Nanobody substitutions at the interface with the transcriptional regulator WhiB

Target, WhiB from Actinomycetota (possibly a single domain): MDDWRDHAACRHEDPDLFFPIGTTGPTLVQTEQAKAVCRRCSVQEQCLRWAVDTGQFIGIWGGTSENERRALRRRAG

Starting nanobody (VHH): QVQLVESGGGLVQAGGSLRLSCTASGYSVSDYVMAWYRQAPGKERELVAAIARSGRIGYADSVKGRFTISRDNTKNTVSLQMDSLKPEDTAVYYCNANAGHGRDDWGAQFWGQGTQVTVSS

The site combines nonpolar patches with charged residues. The binder's CDR3 places His101 against target Cys10, Phe18, Phe19 and Trp61, and Trp106 among target Trp4, Trp50 and Trp61. CDR2 faces target Asp16 and Ile21, while the framework meets target Phe57, Glu66, Arg70 and Arg74.

Numbering is sequential along each chain, and residues belong to the binder unless identified as the target's. All structures and outcomes reflect a prediction model's view of the interface rather than laboratory measurement.

1. With S54N in CDR2 and G107K in CDR3, the design is predicted to bind worse than the start. Asn54 keeps serine's hydrogen bonds to target Asp16. Lys107 loses glycine's backbone hydrogen bond to target Gln56, and Arg45 loses its own to target Arg70; these losses may explain the decline.

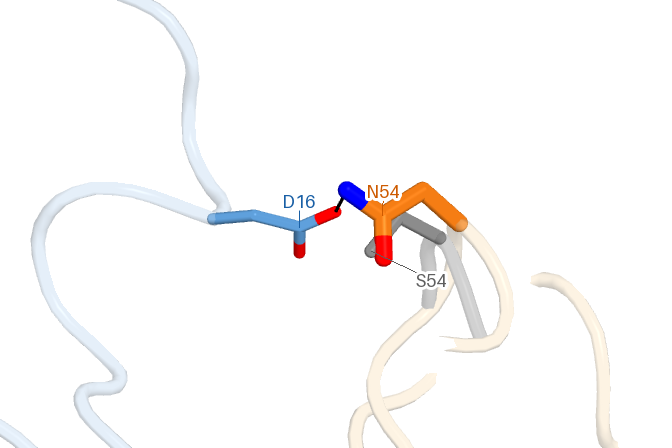
S54N beside target Asp16, with the old side chain gray, the new one orange and target residues blue. Throughout, dashed lines are the polar contacts of just the one model drawn; the description keeps to bonds found in a majority of the models.

2. Pairing S54N with H101L weakens the modelled interaction. Asn54 now rests against target Asp16 without hydrogen bonding. Leu101 retains much of histidine's packing but loses target Phe19, and its nonpolar side chain cannot reproduce the hydrogen bond to the backbone of target Ile60.

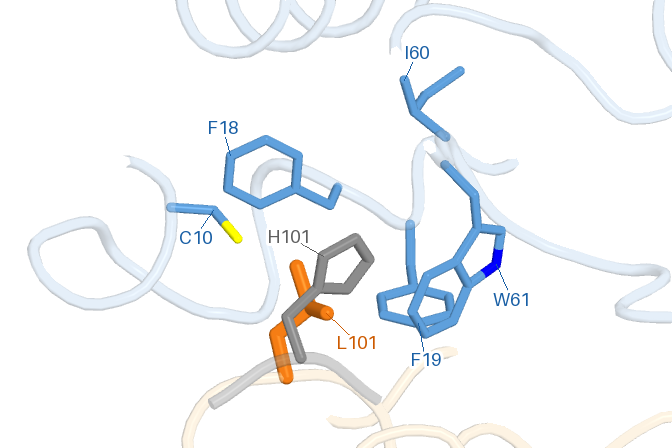
H101L with target Cys10, Phe18, Phe19, Ile60 and Trp61.

3. A52L and I57T, both in CDR2, are predicted to be advantageous, and this design becomes the running best. Leu52 packs against target Asp16 and Phe19, where alanine made little contact, and framework Leu47 gains target Ile21. Thr57 has no stable contact, so fuller packing is a plausible cause, although neither substitution is tested alone.

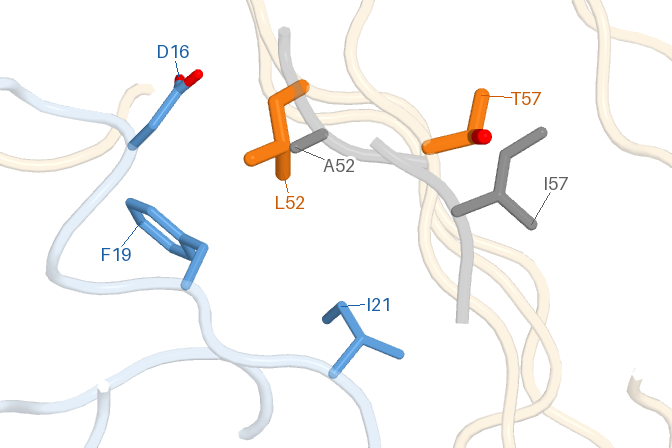
A52L and I57T with target Asp16, Phe19 and Ile21.

4. The design carrying S54Y and R56W is expected to be a weaker binder. In the running best, Ser54 hydrogen bonds to target Asp16 and Arg56 forms a salt bridge with it. The aromatic replacements give up both interactions and gain no firm packing in exchange.

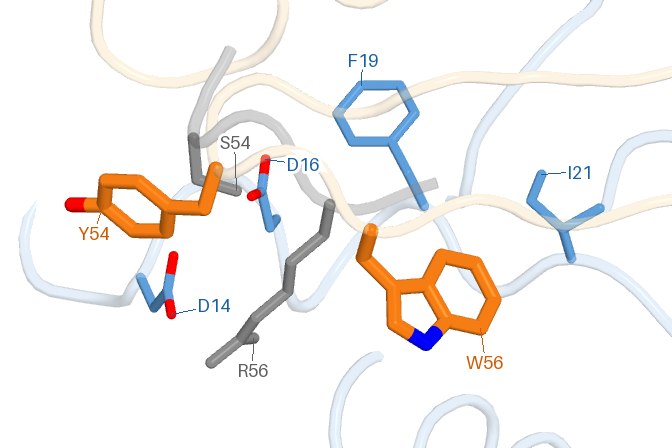
S54Y and R56W with target Asp14, Asp16, Phe19 and Ile21.

5. A50P and R53D are predicted to be severely damaging. Previously, Ala50 packs against target Ile21 and Arg53 grazes target Pro15 and Asp16. The new complex cannot be placed reliably, so contacts offer no explanation; proline may distort the strand, or aspartate may repel target Asp16.

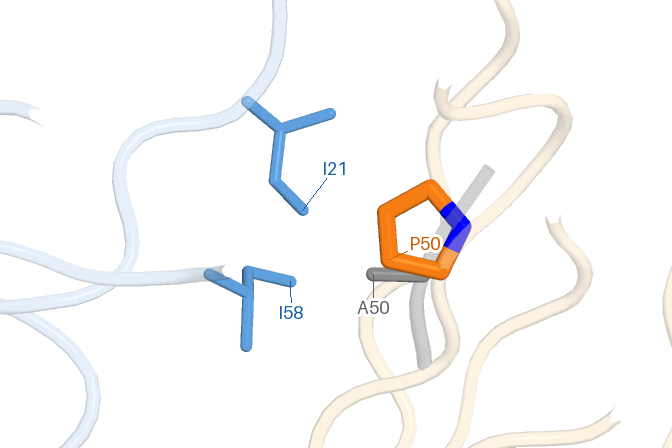
A50P with target Ile21 and Ile58.

6. Combining L52M, H101F and G107F makes the modelled interaction weaker. Met52 adds target Ile21, and Phe107 exchanges the backbone bond to target Gln56 for packing among the target's tryptophans. However, Phe101 holds none of histidine's contacts and framework Tyr37 loses target Glu66, which may outweigh the gains.

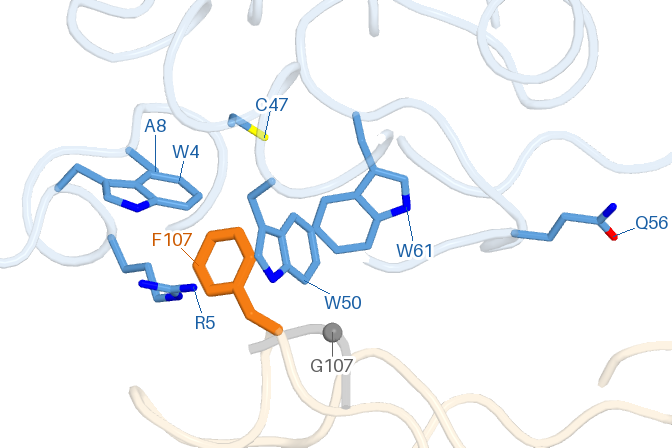
G107F with target Trp4, Arg5, Trp50, Gln56 and Trp61.

7. With R56K, H101W and Q109K, the nanobody is predicted to bind worse. Lys56 keeps the charge but not the salt bridge to target Asp16. Trp101 reaches target Pro15 but loses target Trp61 and the bond to target Ile60. Lys109 bonds to the target backbone at Thr54 instead of Gly55 and Phe57.

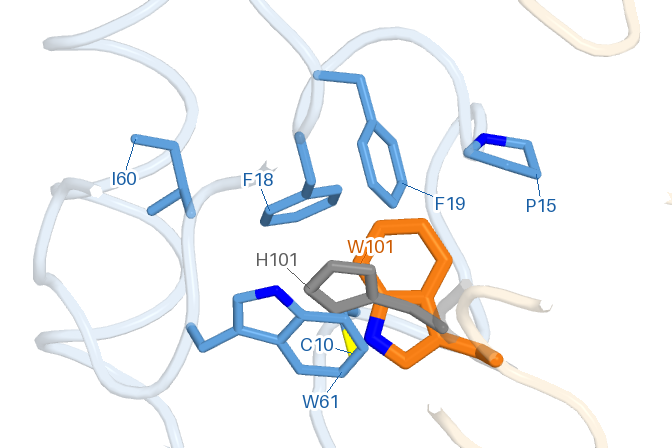
H101W with target Cys10, Pro15, Phe18, Phe19, Ile60 and Trp61.

8. R53Y and G100A together weaken the modelled interaction. Both original residues only brush the target. Tyr53 now packs against target Pro15 and makes a backbone hydrogen bond to target Asp16, while Ala100 meets target Phe19. These added contacts do not explain the result.

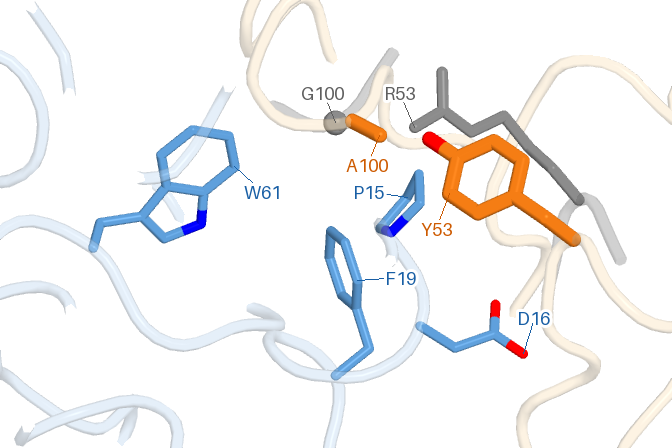
R53Y and G100A with target Pro15, Asp16, Phe19 and Trp61.

9. The CDR2 substitutions A50D, L52V and R56Y are predicted to be damaging. Asp50 puts a charge against target Ile21 and Ile58, probably a poor match for these nonpolar side chains. The shorter Val52 loses target Phe19, and Tyr56 loses the salt bridge to target Asp16.

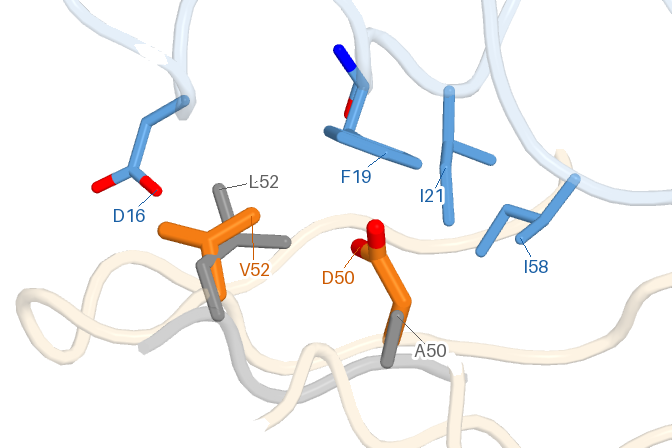
A50D and L52V with target Asp16, Phe19, Ile21 and Ile58.

10. With N98T and G100D in CDR3, the modelled interaction gets stronger, and both are carried forward. Thr98 stays against target Ile58 but drops the hydrogen bond to target Gln56, while Asp100 adds packing on target Pro15 and Phe19. Asp104 gains a salt bridge to target Arg11, and Trp106 loses target Trp50 but gains a backbone bond to target Arg5. The benefit may come from the whole loop settling differently.

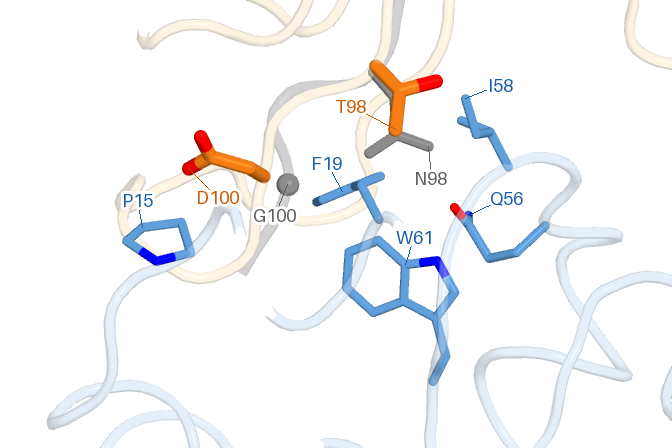
N98T and G100D with target Pro15, Phe19, Gln56 and Ile58.

11. V33T, Y59I and D100G give what is expected to be a weaker binder. Thr33 still meets target Phe19, though with a more polar side chain, and position 59 remains peripheral. Gly100 gives up aspartate's packing, and Trp106 loses its bond to target Arg5. The individual effects cannot be separated.

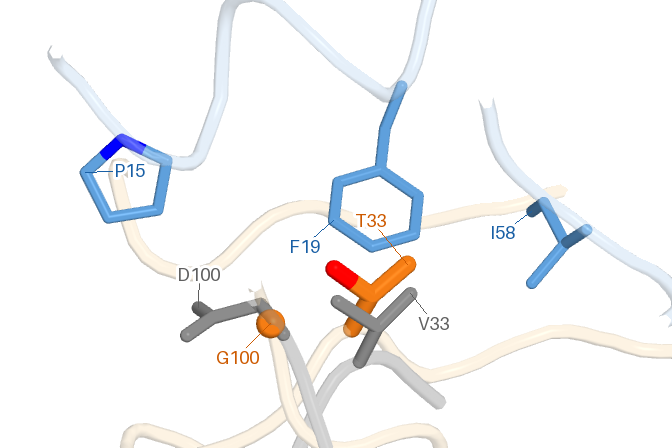
D100G and V33T with target Pro15, Phe19 and Ile58.

12. The design with G102R and G107L is predicted to bind worse. Arg102 adds hydrogen bonds to the backbone of target Arg11 and Glu13, and Leu107 packs against target Arg5 and Trp50. Backbone bonds to target Gln56 and Arg5 disappear, suggesting that loop geometry matters more here than added contact.

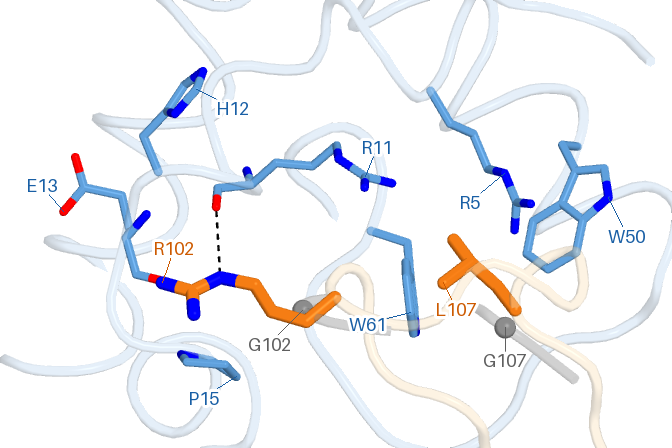
G102R and G107L with target Arg5, Arg11, Glu13, Pro15 and Trp50.

13. L52A and G102E are predicted to be damaging. Ala52 no longer reaches target Phe19, consistent with a packing role for leucine. Glu102 meets target Pro15, but CDR3 loses its salt bridge to target Arg11 and its bond to target Arg5. New polar contacts from Arg56 apparently do not compensate.

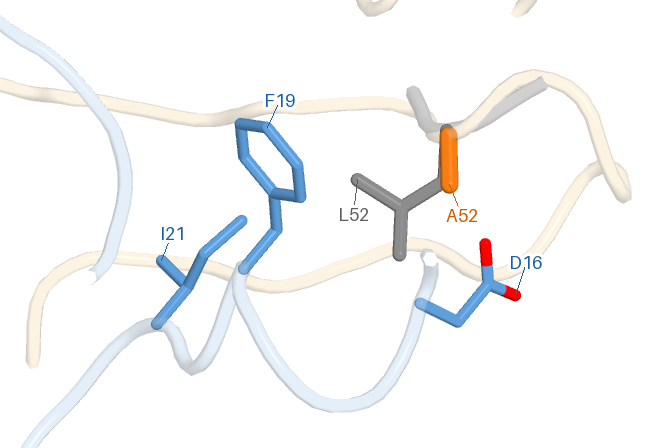
L52A with target Asp16, Phe19 and Ile21.

14. With L52I and G58R, the modelled interaction gets much weaker. Ile52 keeps leucine's contacts and adds target Ile21. Arg58, replacing a glycine that scarcely meets the target, forms a salt bridge with target Glu66. Tyr37 meanwhile loses its hydrogen bonds to target Glu66 and Ile58, so arginine may be displacing a useful framework interaction.

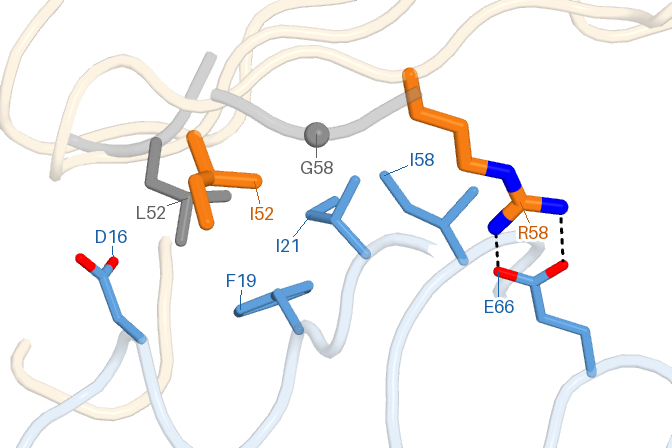
L52I and G58R with target Asp16, Phe19, Ile21, Ile58 and Glu66.

15. Introducing R53Y, R56Y and A99G is expected to yield a weaker binder. Tyr53 gains packing on target Pro15 and Phe19, while positions 56 and 99 stay marginal. Asp100 loses target Phe19, possibly through competition with the tyrosine, and CDR3's polar links to target Arg5 and Arg11 break.

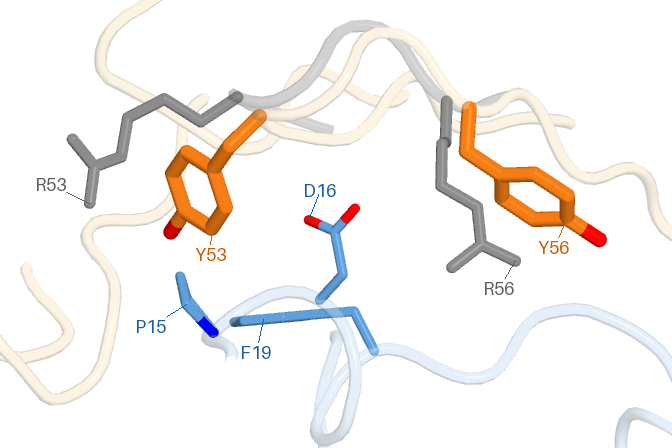
R53Y and R56Y with target Pro15, Asp16 and Phe19.

16. After R56S and G58N, the design is predicted to bind worse. Position 56 only skims target Asp16 before and after, whereas Asn58 gains packing on target Ile21 and a bond to the backbone of target Phe19. The contacts leave the decline unexplained.

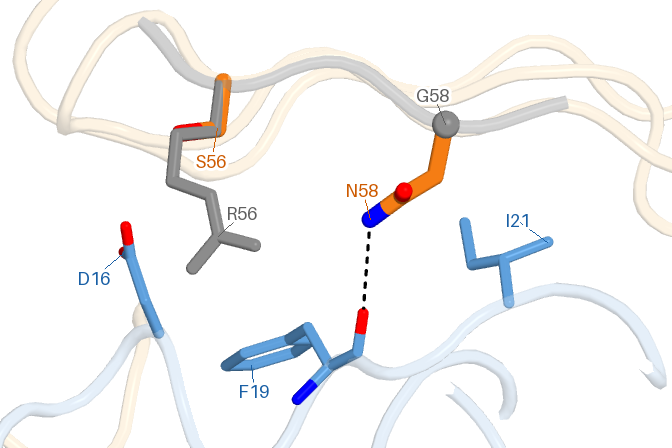
G58N and R56S with target Asp16, Phe19 and Ile21.

17. V33A, G107L and Q109V are predicted to be strongly damaging. Ala33 and Val109 keep their respective partners, target Phe19 and Gln56. Leu107 again trades glycine's backbone bond for packing, and Leu47 loses target Ile21 and Ile58, which may signal a shift in how the nanobody sits.

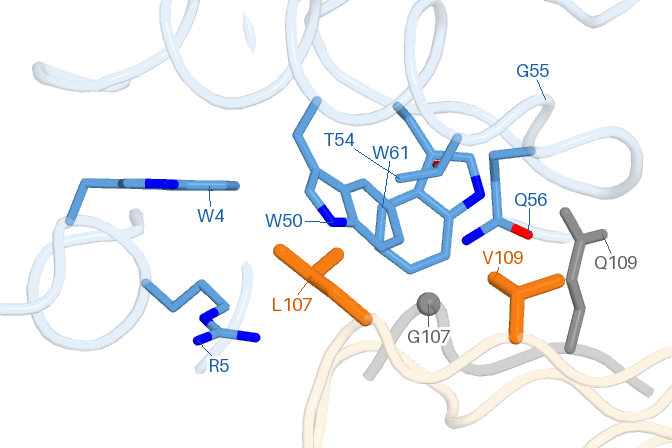
G107L and Q109V with target Trp4, Arg5, Trp50 and Gln56.

18. With Y32F, D100G and D105N, the design is predicted to bind better and becomes the running best. None of the new residues contacts the target firmly. Arg103 gains a salt bridge to target Asp6, and Trp106 regains target Arg11 and Trp50, while His101 loses target Phe19 and Ile60 and Asp104 loses its salt bridge. The gain seems indirect, and since D100G also occurs in design 11, its effect cannot be judged apart from its companions.

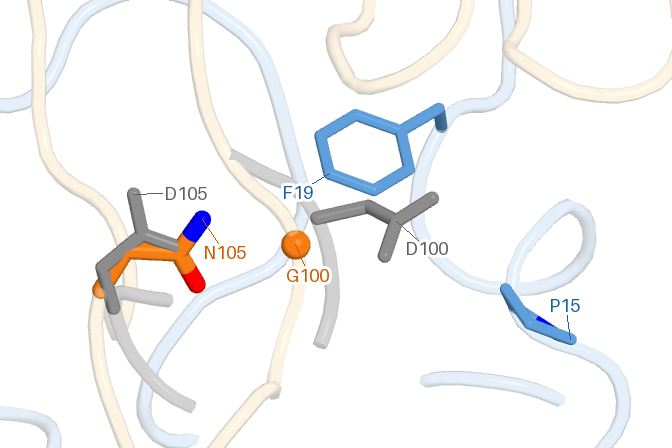
D100G and D105N with target Pro15 and Phe19.

19. G58E and T98Y make the modelled interaction far weaker. Beforehand, Gly58 lies near target Ile21 and Thr98 packs against target Ile58. Larger side chains might crowd this surface, but no reliable arrangement of the complex emerges to show it.

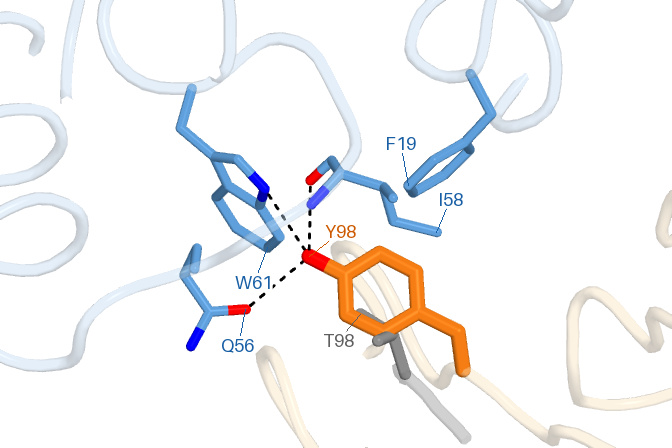
T98Y with target Phe19, Gln56, Ile58 and Trp61.

Design 18 is the best overall and is predicted to bind far better than the start, with moderate confidence in its interface. It carries Y32F, A52L, I57T, N98T and D105N, with position 100 restored to glycine.

Final sequence: QVQLVESGGGLVQAGGSLRLSCTASGYSVSDFVMAWYRQAPGKERELVAAILRSGRTGYADSVKGRFTISRDNTKNTVSLQMDSLKPEDTAVYYCNATAGHGRDNWGAQFWGQGTQVTVSS

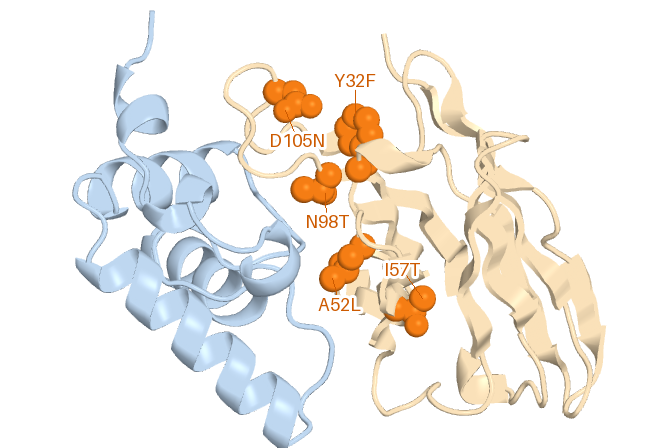
The final complex, with the target pale blue, the binder pale orange and side chains that differ from the start as orange spheres.

Against WhiB, the predictions favor a CDR3 with His101 against target Cys10, Phe18 and Trp61, a large aromatic Trp106 among the target's tryptophans, and Gly107 bonding through its backbone to target Gln56. Around target Phe19, Ile21 and Ile58, they favor small to medium, largely nonpolar side chains: Val33, Leu47, Ala50, Leu52 and Thr98. Polar partners complete the modelled interface, with Ser54 at target Asp16, Arg103 at target Asp6, Tyr37 at target Glu66, and Glu44 at target Arg70 and Arg74. Tyr37, Arg45 and Trp111 also cover target Phe57. Support for Trp106, Arg103 and the framework residues comes from contacts alone, as they are never substituted.

The predictions disfavor designs that replace His101, enlarge Gly58 or Gly107, put proline or aspartate at position 50, or bring aromatic residues to positions 53, 54 and 56. Because these substitutions always arrive with others, each is a caution rather than an isolated effect. Overall, the predictions favor modest gains in packing that leave the framework contacts intact over bulky additions that simply touch more of the target.